Universal stress protein A from Actinomycetes, the target in this study, belongs to a family associated with bacterial responses to stress. Its binding site lay mainly along two helical stretches and their adjoining loops, where hydrophobic side chains were interspersed with charged ones.

Target sequence: MTEQHSPGQSQGFERGTDGPKVIVAGVDGSDSSLRAVAYAAGLARRQRALLAVVYVQPVLAAGTAAGVPVADTTDEIARGLVRDMHEATEQVKDIFEVRWEFHTFRGDAYNGLVTAADQLKADAVVVGASEQAGHRFIGSVAVRLVKAGRWPVTVVP

The starting design was an 87-residue minibinder that met this site with its third and fourth helices.

Starting sequence: SKEEKEIKKEKKAIKKYVKGLYEALKDLSEDEQLEILSKVLKSYSEKTKYAKSFLFLFKELKKAFGNDDLYFYGLFYYLKLKDRLRQ

Predicted complex (target, then binder):
Amino acid sequence: MTEQHSPGQSQGFERGTDGPKVIVAGVDGSDSSLRAVAYAAGLARRQRALLAVVYVQPVLAAGTAAGVPVADTTDEIARGLVRDMHEATEQVKDIFEVRWEFHTFRGDAYNGLVTAADQLKADAVVVGASEQAGHRFIGSVAVRLVKAGRWPVTVVP
Amino acid sequence: SKEEKEIKKEKKAIKKYVKGLYEALKDLSEDEQLEILSKVLKSYSEKTKYAKSFLFLFKELKKAFGNDDLYFYGLFYYLKLKDRLRQ
Repeated sequence: MTEQHSPGQSQGFERGTDGPKVIVAGVDGSDSSLRAVAYAAGLARRQRALLAVVYVQPVLAAGTAAGVPVADTTDEIARGLVRDMHEATEQVKDIFEVRWEFHTFRGDAYNGLVTAADQLKADAVVVGASEQAGHRFIGSVAVRLVKAGRWPVTVVP
Repeated sequence: SKEEKEIKKEKKAIKKYVKGLYEALKDLSEDEQLEILSKVLKSYSEKTKYAKSFLFLFKELKKAFGNDDLYFYGLFYYLKLKDRLRQ
């Protein structure tokens, strides 16, 4: 699922001429992933980059809940995030404009983000940190992205 | 509607609050202001029933203080608020 929004033109200074042009932000609905999206939106605005918000839908094989397909549930999560981002960016566009798209990829979170970053030709990837037992923990997706070494990675606490 | 009336009332209170807040904080550094403003946004996101009132607070704070880093807190707490209201 892809939805694109193009904000109005910013005037004046040449922001975004030297930095990343496409910033991928991974989202799963967790607090840390929402912080990552919010951070990435600010960065994309300052860089005049495209913010690509990426939600990775899990594959159904082992995850079908009784009476409710996992695909239906993840589609509703994705639609909610799109609606929330649209409302936020539309209602504050007079003080903040950001070009953004929403993308859905299938698979586990790491492989889905790699696929998304490849297909969208990302210049940078932003993901949230995790929290375990009351303290912050860098989750396996973030660690794997850093180890892959293919993109600058920002991990947002 | 009653919701619209309550939102209008909240917006009016927000304008007065932000005006007073600016006068109280204007001599602080941007970093000191940001710390306080982020807590204001967090607190309001936890108690308001209306996403529109929250966005109005965010816009009024951004207009009054001009700090670019407020966008991070505004967007994050807005998304948290929307998640809370759906539950």

All structures and outcomes here were computed with a structural model, so they are plausible predictions that no experiment has checked. Each candidate carried one replacement and was compared with the current lead, the best design up to that point.

## Candidate 1: Y78N

Y78N, in the binder's fourth helix, was predicted to impair binding. Tyr78 had rested against the target's Asp84 and Ala88 and hydrogen-bonded to its Glu87. The asparagine variant could not be placed reliably on the target, but a short, polar amide probably could not cover the surface that the ring had occupied. Tyrosine was retained.

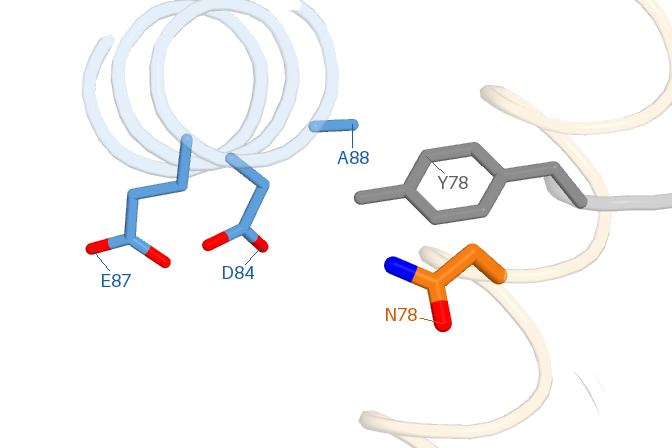
Y78N beside target Asp84, Glu87 and Ala88, with the old side chain in gray, the new one in orange and the target's residues in blue. Each close-up shows one of several predicted models, with close polar atoms joined by dashes; the text follows the consensus of the predictions, so the two can differ.

## Candidate 2: L79Q

Predicted affinity was far lower with L79Q, one position along the same helix. Leu79 had spanned the site, touching target Leu34 on one helix and Asp84 on the other. No dependable model of the new complex emerged. Glutamine is costly to bury without hydrogen-bond partners, which may explain why it substituted so poorly for leucine. The replacement was dropped.

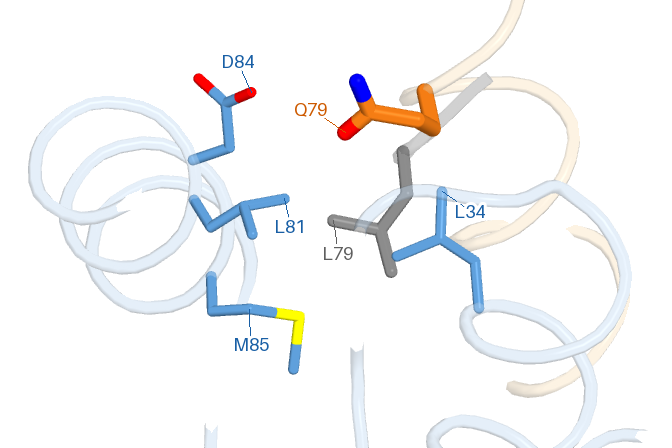
L79Q among target Leu34, Leu81, Asp84 and Met85.

## Candidate 3: F76Y

The candidate carrying F76Y, also in the fourth helix, was expected to be a stronger binder. Phe76 had lain against target Leu34 and Arg35. Tyrosine preserved those contacts and added a hydrogen bond to Arg35, the likely source of the gain. Elsewhere, binder Tyr71 reached target Ala41, while binder Lys59 lost contact with target Val92. This design became the current lead.

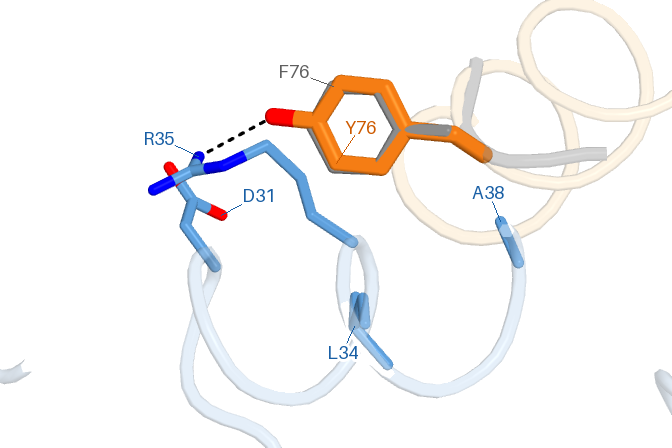
F76Y with target Asp31, Leu34, Arg35 and Ala38.

## Candidate 4: R86E

Near the binder's C terminus, R86E was predicted to impair binding severely. Arg86 had formed a salt bridge with target Asp84, despite lying close to the target's positively charged Arg83. The variant's bound position was uncertain, but glutamate would forfeit that bridge and could repel Asp84. Arginine stayed.

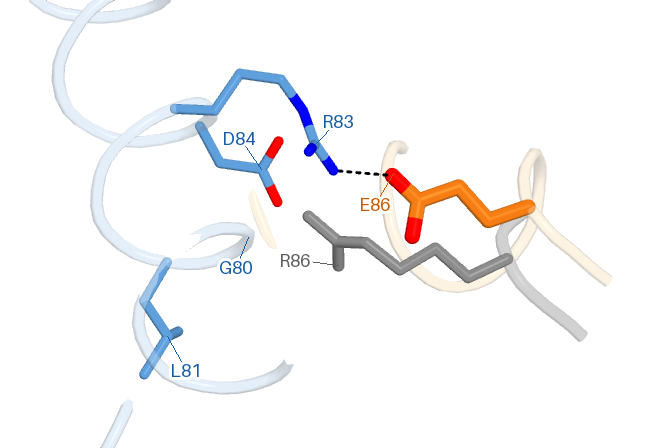
R86E near target Gly80, Arg83 and Asp84.

## Candidate 5: R86N

A neutral replacement at the same position, R86N, also gave far lower predicted affinity and was discarded. There was no trustworthy structure to inspect. Because asparagine carries no charge, repulsion alone could not account for the results at this position. Loss of the arginine's salt bridge to target Asp84 was a more plausible common cause.

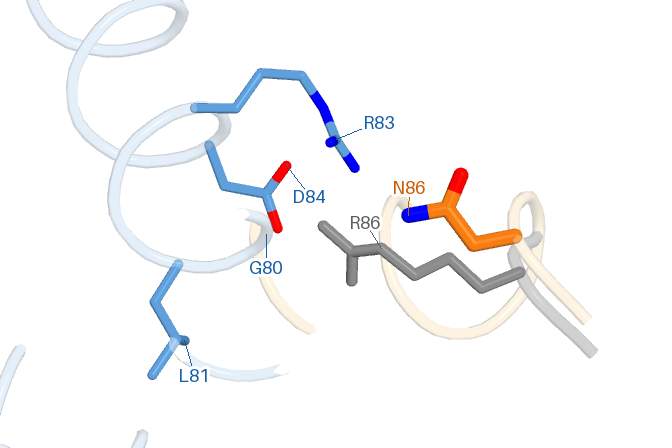
R86N alongside target Gly80, Arg83 and Asp84.

## Candidate 6: R86Q

With R86Q, the design was expected to be a much weaker binder. Glutamine reaches further than asparagine, yet it too left the complex poorly defined. Together, the replacements suggested that this end of the helix needed a positive charge opposite target Asp84, and that polarity was not enough. The current lead kept Arg86.

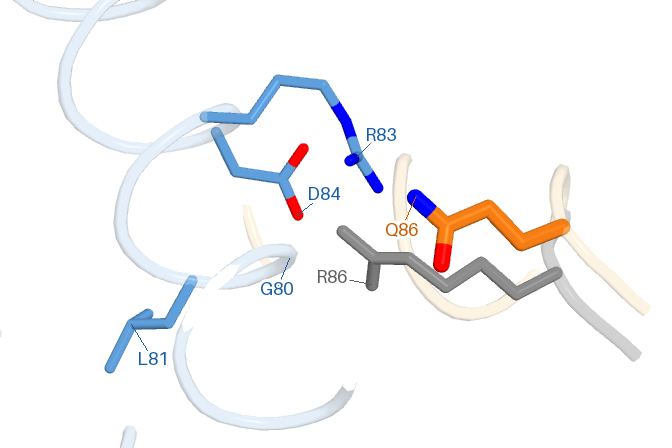
R86Q shown with target Gly80, Arg83 and Asp84.

## Candidate 7: F58I

In the third helix, F58I lowered predicted affinity. Phe58 had made a hydrophobic contact with target Val92, and the contacts of isoleucine could not be established. Although also nonpolar, isoleucine is shorter and branches close to the backbone, so it may have lacked the reach or shape of the ring. It was not carried forward.

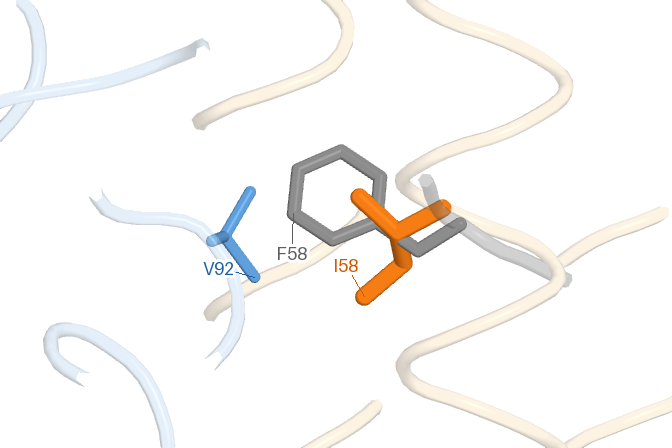
F58I next to target Val92.

## Candidate 8: Y76H

Y76H, back in the fourth helix, was predicted to impair binding. Tyr76 had combined contact with target Leu34 and Arg35 with a hydrogen bond to the latter. Histidine yielded no reliable arrangement. Its smaller, more polar ring presumably suited the leucine and the arginine's hydrocarbon stem less well, and tyrosine remained.

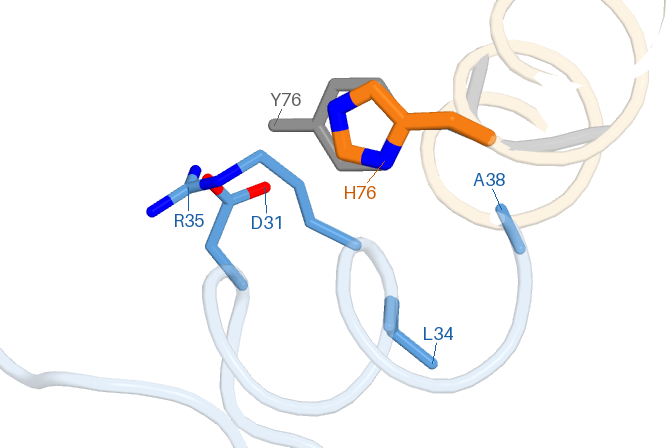
Y76H amid target Asp31, Leu34, Arg35 and Ala38.

## Candidate 9: Y71G

A weaker binder was expected from Y71G, early in the fourth helix. Tyr71 had covered the target's Ala41, Gly42 and Phe96, where the small residues left room for a bulky ring. How the variant would sit was unclear, but glycine probably left that space empty and may also have loosened the helix. The current lead was unchanged.

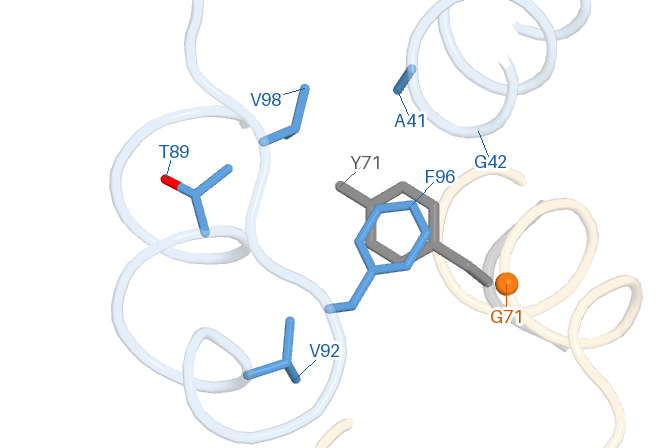
Y71G with target residues including Ala41, Gly42 and Phe96.

## Candidate 10: D83K

The charge reversal D83K, late in the fourth helix, was predicted to improve binding. The binder's Asp83 had made no persistent contact with the target. Lysine formed a salt bridge with target Asp31 and a hydrogen bond to the backbone of target Gly29. Its length and positive charge apparently extended the interface to this acidic edge, and the replacement was adopted.

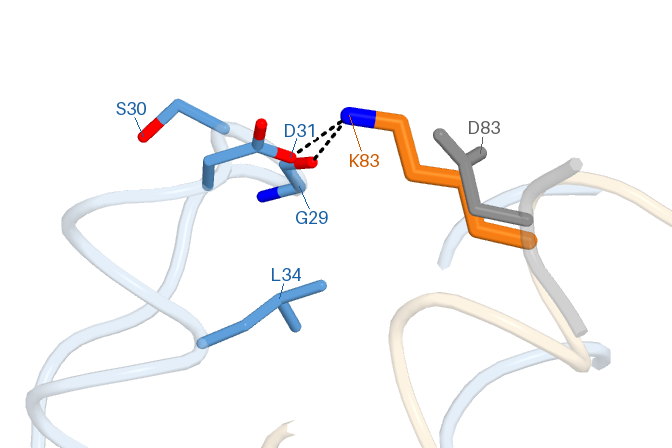
D83K near target Gly29, Ser30, Asp31 and Leu34.

## Candidate 11: K62Y

Predicted affinity was higher with K62Y, in the third helix. Lys62 had touched Ile95 in a target loop, whereas tyrosine engaged both Ile95 and the neighboring Phe96. A broad aromatic ring probably matched this hydrophobic patch better than a flexible, charged chain. Binder Asp68 also gained a backbone hydrogen bond with target Arg45. Tyr62 passed into the current lead.

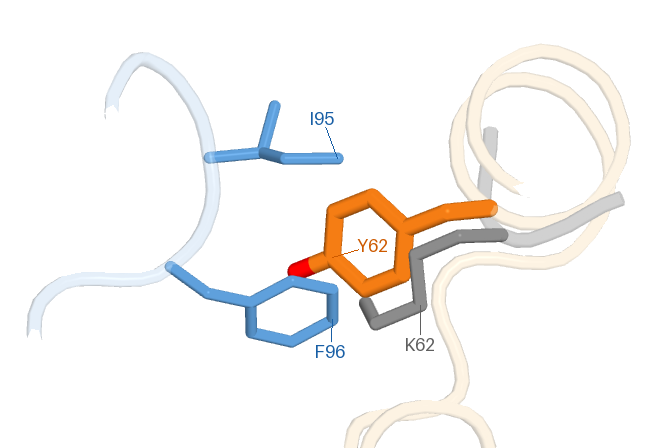
K62Y beside target Ile95 and Phe96.

## Candidate 12: D69E

D69E, near the start of the fourth helix, left predicted affinity essentially unchanged. Asp69 had formed a salt bridge with target Arg46, but the longer glutamate found no lasting partner. Target Arg45 also lost its backbone hydrogen bond with binder Asp68 and its contact with binder Tyr71. These peripheral interactions therefore seemed to contribute little. Aspartate was kept.

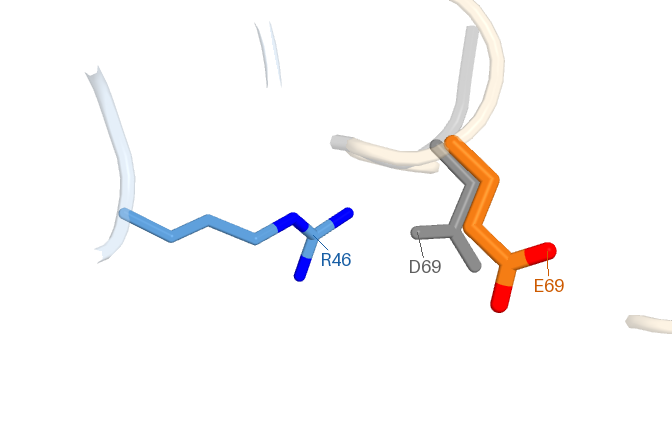
D69E and target Arg46.

## Candidate 13: Y78F

Removing a hydroxyl from the fourth helix through Y78F was predicted to improve binding. Phenylalanine maintained the tyrosine's contacts with target Asp84 and Ala88, and lay against Glu87 instead of hydrogen-bonding to it. Binder Lys59 also picked up contact with target Ile95. Taken with Y78N, this implied that the ring mattered here and the hydroxyl was dispensable. The candidate became the current lead.

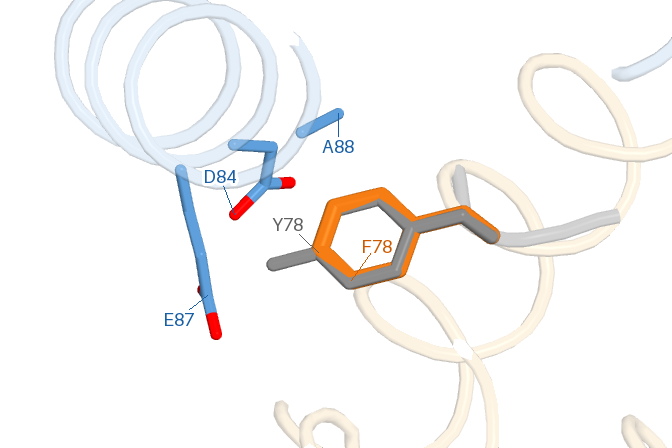
Y78F alongside target Asp84, Glu87 and Ala88.

## Candidate 14: K80G

K80G, midway along the fourth helix, was expected to produce a weaker binder. Lys80 had lain along target Asp31 and formed a salt bridge with it, while glycine only grazed target Leu34. The lost charge pair was the likely cause, perhaps compounded by glycine's flexibility. Lysine was retained.

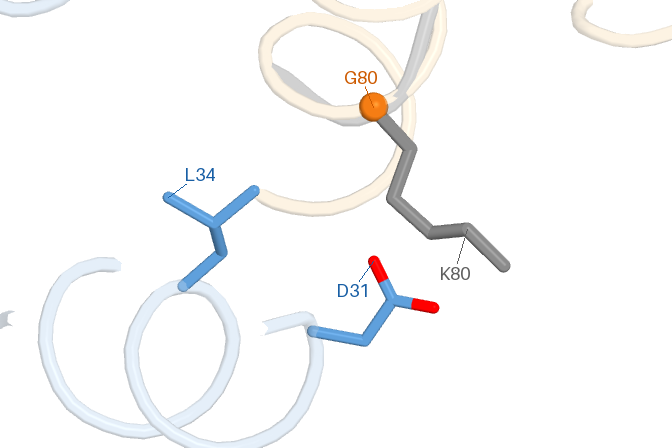
K80G near target Asp31 and Leu34.

## Candidate 15: D68S

Predicted binding was about the same after D68S, at the beginning of the fourth helix. In the current lead, Asp68 had only marginal contact with target Arg45, Arg46 and Phe96. Serine made a backbone hydrogen bond with Arg45 and a hydrogen bond to Arg46. Such bonds at the rim may merely have replaced bonds to water, and serine was not adopted.

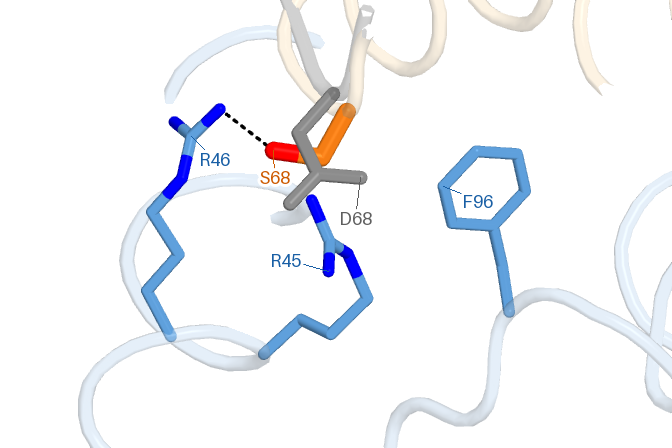
D68S with target Arg45, Arg46 and Phe96.

## Candidate 16: L79P

Predicted affinity fell sharply with L79P. In the current lead, Leu79 had nestled among target Leu34, Asp84 and Met85, and no credible bound structure was obtained with proline. Lacking a backbone amide hydrogen, proline probably distorted the fourth helix as well as removing the leucine's hydrophobic contacts. The candidate was set aside.

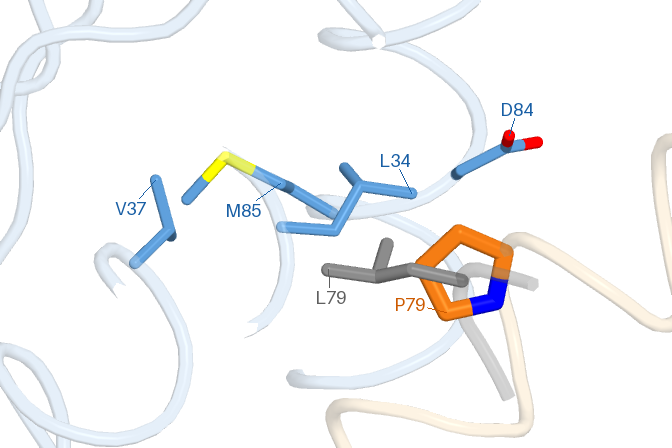
L79P among target Leu34, Val37, Asp84 and Met85.

## Candidate 17: K80P

At the adjacent position, K80P was predicted to impair binding greatly. The lysine's salt bridge to target Asp31 disappeared, and proline merely brushed Asp31 and Leu34. Binder Phe72 lost contact with target Arg35, as did binder Tyr76 with target Leu34. The binder's Leu79 and Lys83 newly touched target Val37 and Leu34, respectively, and its Arg86 approached the like charge of target Arg83. These scattered changes suggested a bent or shifted helix, which would explain a heavier penalty than glycine incurred. Lys80 stayed.

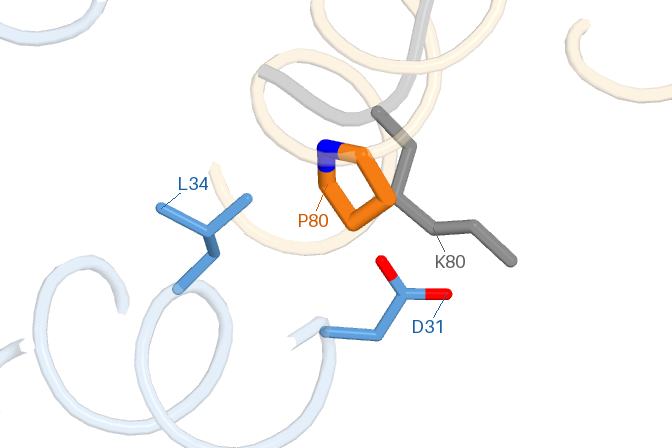
K80P beside target Asp31 and Leu34.

## The resulting design

The best design was candidate 13, which carried K62Y+F76Y+Y78F+D83K. Its predicted affinity was far higher than that of the starting design, and its interface was modelled with confidence.

Final sequence: SKEEKEIKKEKKAIKKYVKGLYEALKDLSEDEQLEILSKVLKSYSEKTKYAKSFLFLFKELYKAFGNDDLYFYGLYYFLKLKKRLRQ

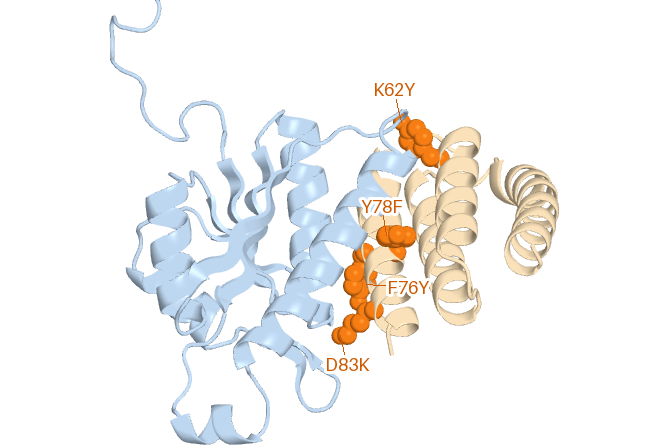
The whole final complex, with the target in pale blue, the binder in pale orange and the side chains that differ from the start as orange spheres.

## What the predictions favored

The predictions favored a binder with a hydrophobic, largely aromatic face. On the third helix, Phe58 and Tyr62 covered the target's Val92, Ile95 and Phe96. On the fourth, the preferred residues were a bulky ring at 71, a hydrogen-bonding tyrosine at 76, phenylalanine at 78 and leucine at 79. The binder's Leu55, Lys59, Phe72, Leu75 and Lys82 also lined the interface, although no replacement tested them.

Positive side chains were favored opposite the target's aspartates, with binder Lys80 and Lys83 facing Asp31, and binder Arg86 facing Asp84. Binder positions 68 and 69 tolerated the modest replacements tried. The changes to avoid, by these predictions, were shrinking the interface rings, making position 79 polar, removing the positive charge at 80 or 86, and placing glycine or proline on the contact face of the fourth helix.